The starting design was a 123-residue nanobody modelled against a bacterial (S)-ureidoglycine aminohydrolase cupin domain-containing protein, where it sat mainly on β-strands. Every structure and binding outcome described here was computed, and none was measured in an experiment.

Target sequence: MKDVYIRKPNDKERRLLESCPIWEHEPAQWDAEYDERCETCLIIEGTAVVSGSDGQTYAFTRGDLVTFRPNMSCVWKVLEKIRKHYLFDMDTDEHSASS

Starting nanobody: QWQLVESGGGLVQAGGSLRLSCTASGFTYRILAMGWYRQTAGNEREWVAFISTRGSTIYADSVKGRFTISRDNAKNTVYLQMNSLKPEDTAVYYCAALTVDDPDPDRDVYEYWGQGTPVTVSS

The two are predicted to dock like this:
Amino acid sequence: MKDVYIRKPNDKERRLLESCPIWEHEPAQWDAEYDERCETCLIIEGTAVVSGSDGQTYAFTRGDLVTFRPNMSCVWKVLEKIRKHYLFDMDTDEHSASS
Amino acid sequence: QWQLVESGGGLVQAGGSLRLSCTASGFTYRILAMGWYRQTAGNEREWVAFISTRGSTIYADSVKGRFTISRDNAKNTVYLQMNSLKPEDTAVYYCAALTVDDPDPDRDVYEYWGQGTPVTVSS
Repeated sequence: MKDVYIRKPNDKERRLLESCPIWEHEPAQWDAEYDERCETCLIIEGTAVVSGSDGQTYAFTRGDLVTFRPNMSCVWKVLEKIRKHYLFDMDTDEHSASS
Repeated sequence: QWQLVESGGGLVQAGGSLRLSCTASGFTYRILAMGWYRQTAGNEREWVAFISTRGSTIYADSVKGRFTISRDNAKNTVYLQMNSLKPEDTAVYYCAALTVDDPDPDRDVYEYWGQGTPVTVSS
């Protein structure tokens, strides 16, 4: 199971996330700890790289839909000033139960 | 075939300066950023500084204000100017390139390292 999922949003997802708050950060690197909530983001500006505890490195940029697993430990590296919409516990097809 | 060619390491007294350089060639994947890691014996490799292809820079707290990373786009080369060197800066310095394999949905990111260049700072 990957720590970070990256894909393009569909139109419904884009419209939903565009109504959500924006977070932004200047270029920097830090250690991050995610809480029990699952965060889904729409990247609207910049580029960042996340190195997860799963041993993988993920890059994302403007136009990407990015989902971070709950309770993940990682290293964030912002390469260009990032701006993203975010929403916690968004229902995505990747997390749908078959029941 | 891709290459990362490092130079500029060596022995220097505390308070001194060194300038590292790294030239990238032969990469078929898009380079997102280049920079430096360092490693001391028995420890994990730690990041030092990175510069994006658009010129944005980041520095580890332990080197901020003393080290400067820069790039020469014409030569596809990055430089690490290391000033006010301390014995704690003694390490093997690895040039690194962060690349992305494909713009498709399975965007894989790979990190490449050079062979490393030793830096020794004597007291």

Residues are numbered sequentially along each chain, not by an antibody scheme. In one patch, the binder's CDR1 residue A33 and CDR2 residues S52, R54, S56 and I58 gathered around target P27, A28, K77, L79 and E80, while framework W47 hydrogen-bonded to target Q29. In the other, CDR3 laid V109 against target T57, Y58 and A59, and its R107 formed a salt bridge with target D64.

## Trial 1: positions 52, 58 and 107

The changes were S to T at position 52, I to V at 58 and R to N at 107. S52 had touched target L79 and hydrogen-bonded to E80, I58 had covered target P27, A28 and K77, and R107 had paired with target D64. Computed binding went down relative to the start, which remained the reference, meaning the best design so far. No reliable pose emerged, though the lost charge and reduced packing were plausible causes.

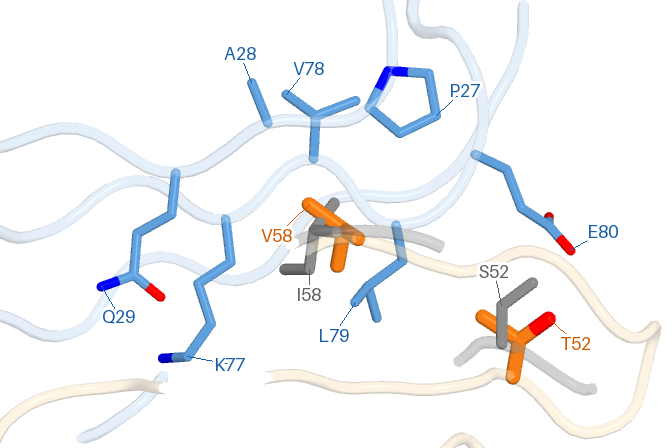
I to V at 58 and S to T at 52 near target P27, K77, L79 and E80, with old side chains gray, new ones orange and target residues blue. These views use one predicted model apiece and draw its polar contacts as dashes; the text goes by what most predictions agree on, which may be fewer bonds.

## Trial 2: position 52

S to K at position 52 replaced the small hydrogen-bond partner of target E80. The change was computed to be strongly unfavorable, and the binder could not be placed with confidence. Although lysine complements glutamate in charge, its long chain probably did not fit beside target L79.

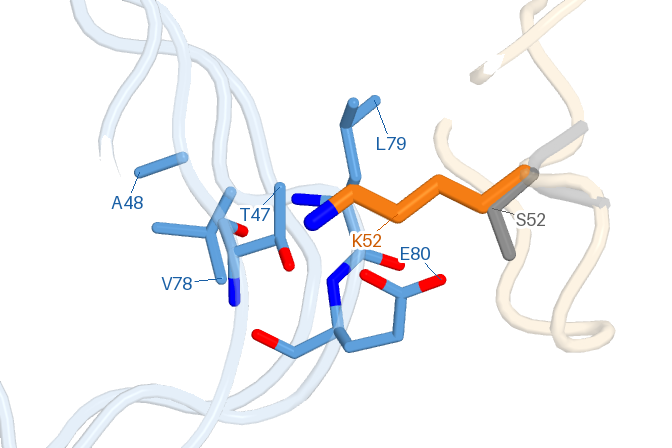
S to K at 52, overlaid on the reference pose near target L79 and E80.

## Trial 3: position 32

L to E at position 32 altered a leucine that grazed target A59 and L79. This was predicted to destabilize the complex. The pose was uncertain, but a carboxylate beside nonpolar groups may have lost hydration without gaining a partner.

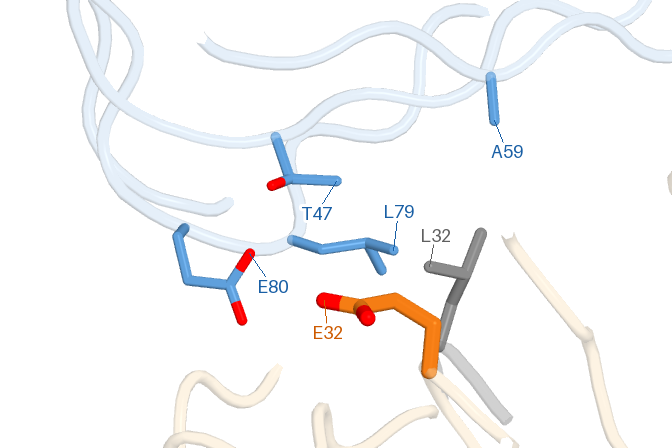
L to E at 32, overlaid on the reference pose near target A59 and L79.

## Trial 4: positions 50, 52 and 107

F to E at position 50 came with S to K at 52 and R to H at 107. F50 had brushed target K77, while the others had engaged target E80 and D64. Computed binding fell sharply, leaving no dependable pose. K52 had been very unfavorable alone and could have accounted for this.

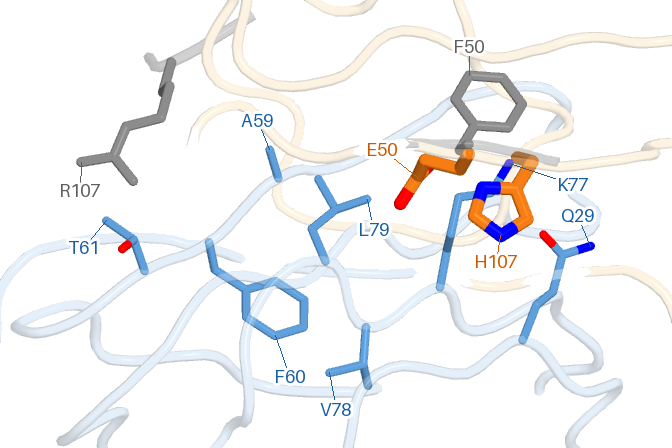
R to H at 107 and F to E at 50, overlaid on the reference pose near target Q29, A59 and K77.

## Trial 5: positions 32, 107 and 109

This trial combined L to I at position 32, R to Y at 107 and V to I at 109. L32 had skimmed target A59 and L79, R107 had bridged to target D64, and V109 had rested on target residues 57 to 59. The set was computed to be highly unfavorable. Its contacts were unresolved, but tyrosine's inability to form the salt bridge may have contributed.

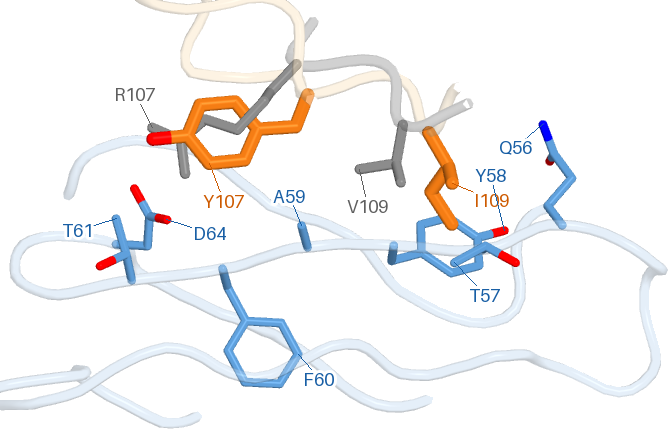
R to Y at 107 and V to I at 109, overlaid on the reference pose near target T57, Y58, A59 and D64.

## Trial 6: position 106

D to E at position 106 lengthened a CDR3 residue that had no lasting target contact. Computed binding went up, and the variant became the reference. E106 formed a salt bridge with target K2, suggesting that one extra methylene brought the charge within reach.

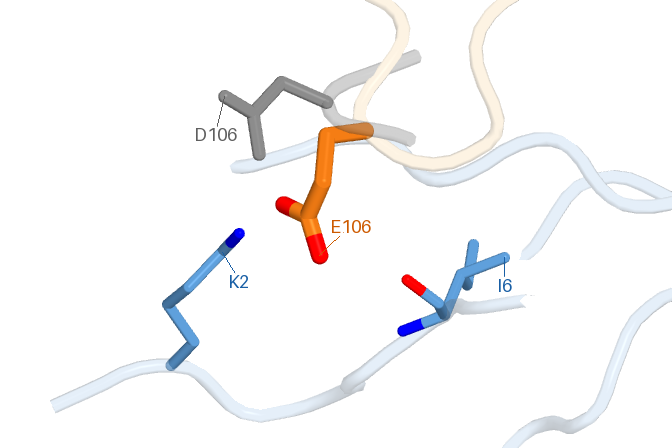
D to E at 106, with target K2 and I6.

## Trial 7: position 56

S to A at position 56 removed a hydroxyl. In the reference, this serine touched target P27 and hydrogen-bonded to target E80 and the L79 backbone. The change was computed to be unfavorable. Alanine kept the P27 contact but neither hydrogen bond, which likely explained the decline.

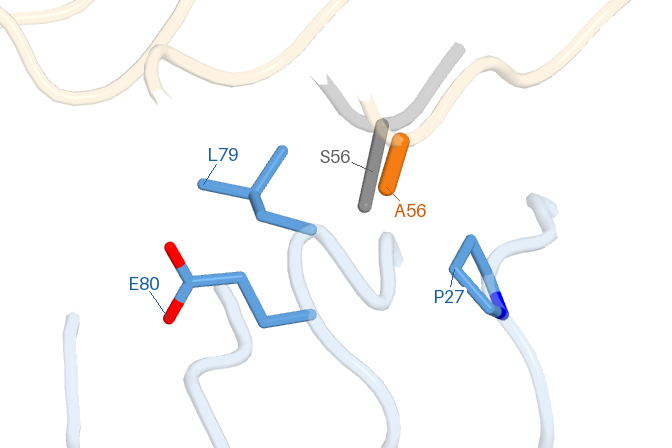
S to A at 56, with target P27, L79 and E80.

## Trial 8: positions 32, 58 and 98

L to I at position 32 accompanied I to V at 58 and L to Y at 98. L32 now lay against target L79, I58 covered target P27, A28 and K77, and L98 had no stable target partner. The combination was predicted to destabilize the complex greatly. Poorer nonpolar packing was possible, but there was no trustworthy pose to confirm it.

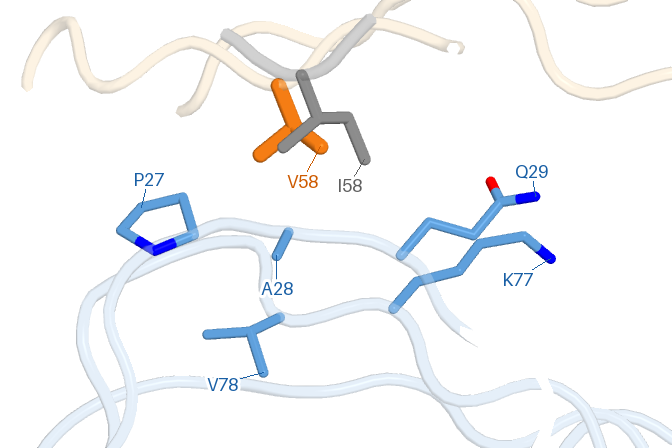
I to V at 58, with target P27, A28 and K77.

## Trial 9: positions 33, 50 and 52

The changes were A to G at position 33, F to Y at 50 and S to T at 52. The old residues had met target L79, K77 (faintly) and E80, respectively. Computed binding dropped steeply, and the placement was unclear. Glycine's missing methyl or threonine's added branch could have spoiled the fit around target L79.

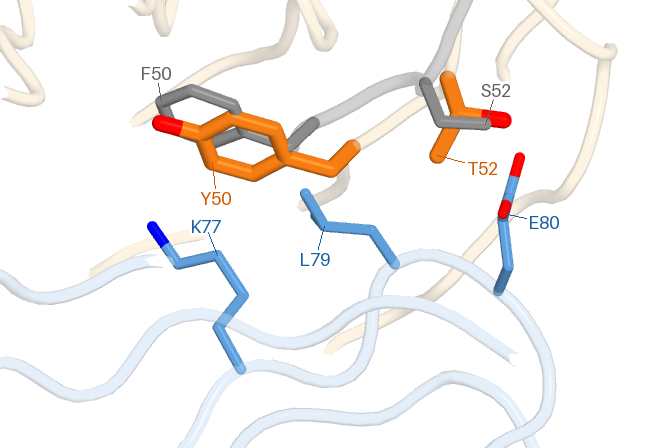
S to T at 52 and F to Y at 50, with target K77, L79 and E80.

## Trial 10: position 32

L to F at position 32 put a ring where leucine had leaned on target L79. Computed binding went down, with no settled pose. Since glutamate had also been unfavorable here, the site seemed to prefer both leucine's shape and its nonpolar character.

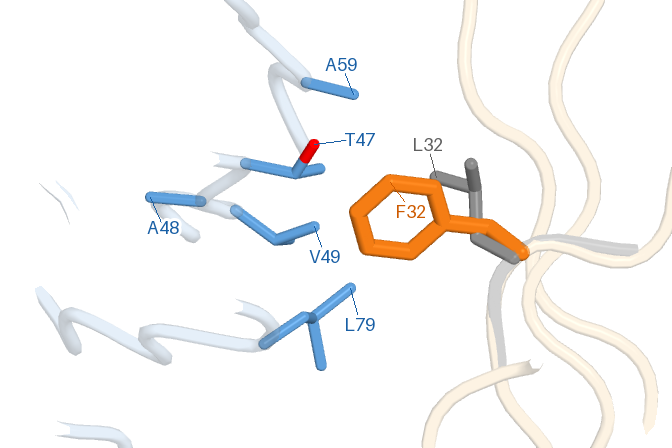
L to F at 32, overlaid on the reference pose near target V49, A59 and L79.

## Trial 11: positions 58, 98 and 109

I to Y at position 58 joined L to F at 98 and V to A at 109. I58 and V109 had supplied packing around target P27 and Y58, respectively, whereas L98 had no persistent target contact. Together they were computed to be very unfavorable. The geometry was uncertain, leaving crowding at 58 and a gap at 109 as possible explanations.

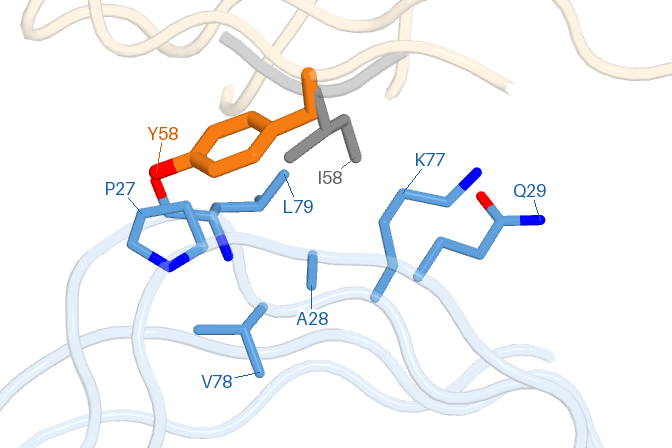
I to Y at 58, overlaid on the reference pose near target P27, A28 and K77.

## Trial 12: positions 29, 106 and 107

This variant carried Y to F at position 29, E to D at 106 and R to N at 107. Y29 had no regular target partner, E106 had paired with target K2, and R107 had bonded to target D64 and the A59 backbone. Computed binding went far down, without a credible pose. Both salt bridges were probably lost, though the change at 29 could also have mattered.

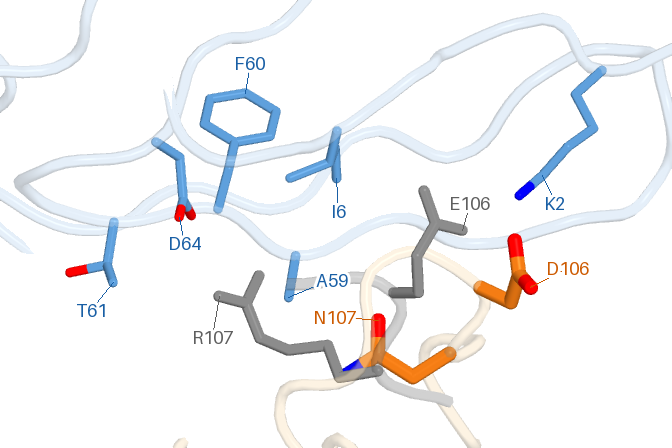
R to N at 107 and E to D at 106, overlaid on the reference pose near target K2, A59 and D64.

## Trial 13: position 29

Y to F at position 29, made alone, took the hydroxyl from a residue with no consistent target contact. It was predicted to destabilize the complex severely, enough that it might have explained trial 12. No pose was convincing, and the contacts offered no reason. The hydroxyl may have helped hold CDR1 in shape.

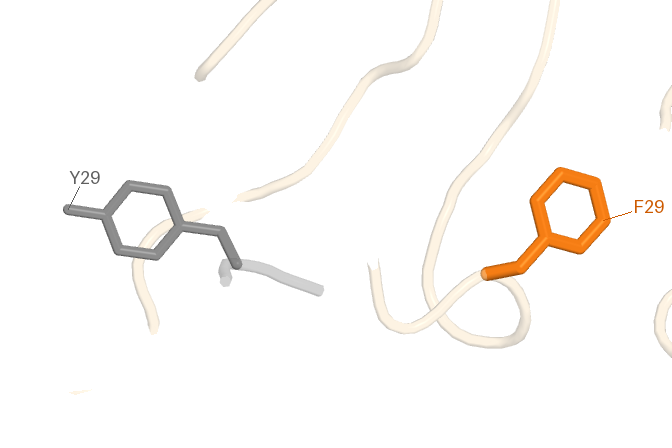
Y to F at 29, overlaid on the reference pose, with no target residue close enough to draw.

## Trial 14: positions 54, 56, 106 and 107

The changes were R to K at position 54, S to M at 56, E to Q at 106 and R to T at 107. R54 and S56 had both contacted target E80, while E106 and R107 had bridged to target K2 and D64. Computed binding decreased greatly. The arrangement was unresolved, but losing the serine hydroxyl and both CDR3 charges plausibly contributed.

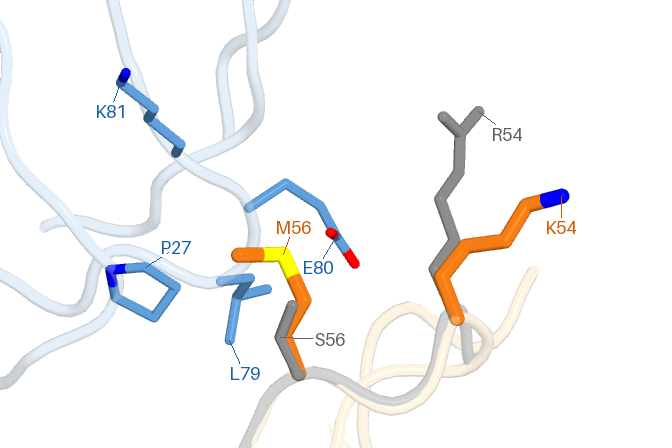
S to M at 56 and R to K at 54, overlaid on the reference pose near target P27, L79 and E80.

## Trial 15: positions 32, 33 and 106

L to Y at position 32 and A to G at 33 altered two neighbors of target L79, and E to R at 106 reversed the charge facing target K2. The set was computed to be strongly unfavorable. Disturbed packing and charge repulsion were reasonable suspects, although no firm pose supported either.

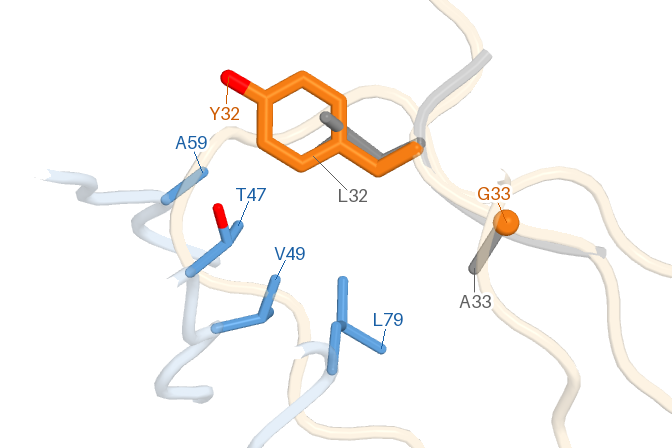
L to Y at 32 and A to G at 33, overlaid on the reference pose near target A59 and L79.

## Trial 16: positions 50, 54 and 106

F to T at position 50 came with R to K at 54 and E to L at 106. F50 had brushed target K77, R54 had rested on target E80, and E106 had paired with target K2. The changes were predicted to stabilize the complex, and all entered the reference.

T50 lightly contacted target Q29, K77 and L79, K54 stayed against target E80, and L106 lost the salt bridge. Elsewhere, binder Y37 gained a hydrogen bond to target K77, and binder R107 settled against target A59. Removing the ring at 50 may have made room around K77, but no variant isolated that change.

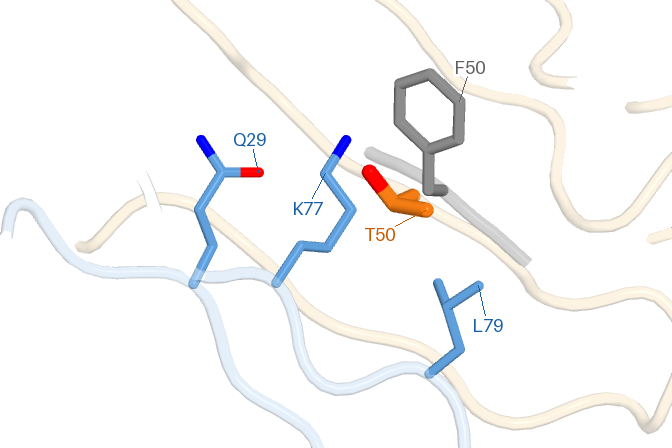
F to T at 50, with target Q29, K77 and L79.

## Trial 17: positions 53, 54, 106 and 108

This trial made T to S at position 53, K to R at 54, L to E at 106 and D to I at 108. Of the old residues, only K54 had a sustained contact, with target E80. Computed binding rose, and all the changes were kept.

S53 made no regular contact, R54 still met target E80, and E106 restored the bridge to target K2. I108 packed against target Y58, and binder R107 added a contact with target I6. The recovered ion pair and new nonpolar packing probably helped, though their shares could not be separated.

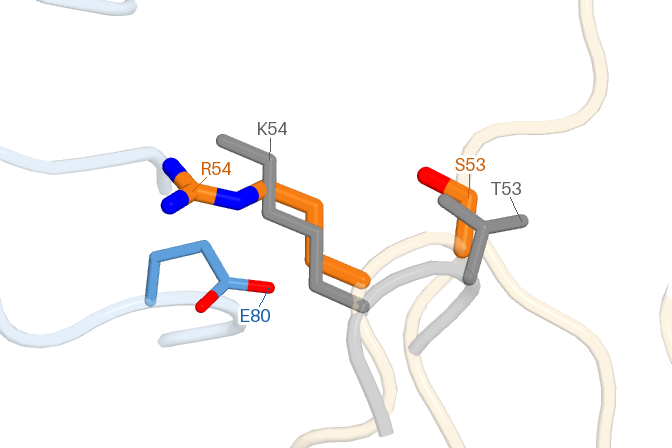
K to R at 54 and T to S at 53, with target E80.

## The final design and the target's preferences

The trial 17 design was the best overall, with computed binding far above the start and a moderately confident predicted interface. Its net changes were F to T at position 50, T to S at 53, D to E at 106 and D to I at 108. In this model, T50 hydrogen-bonded to target K77.

Final nanobody: QWQLVESGGGLVQAGGSLRLSCTASGFTYRILAMGWYRQTAGNEREWVATISSRGSTIYADSVKGRFTISRDNAKNTVYLQMNSLKPEDTAVYYCAALTVDDPDPERIVYEYWGQGTPVTVSS

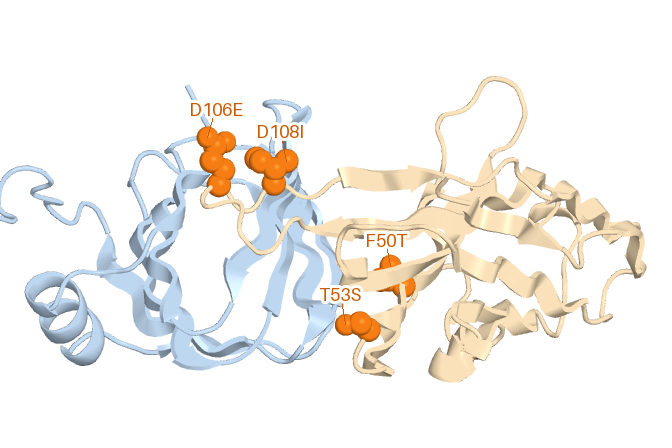
The whole final complex, with the target pale blue, the binder pale orange and side chains that differ from the start as orange spheres.

Around target L79 and E80, the predictions favored a close fit from the binder: leucine at 32, alanine at 33 and small hydrogen-bonding serines at 52 and 56. The best designs also kept W47 against target Q29 and I58 against target P27, A28 and K77, with threonine at 50 and arginine or lysine at 54.

In CDR3, they favored nonpolar I108 and V109 beside target Y58, with backbone hydrogen bonds from binder 107 and 109 to target A59 and T57. Arginine at 107 suited target D64 despite the like charge of nearby target K8, although it was only ever replaced alongside other changes. Glutamate at 106 reached target K2 and was helpful but not indispensable.

Single changes argued against lysine at binder position 52, glutamate or phenylalanine at 32, and removing the hydroxyl at 56. The predictions also favored keeping binder Y29, even though it had no lasting contact with the target.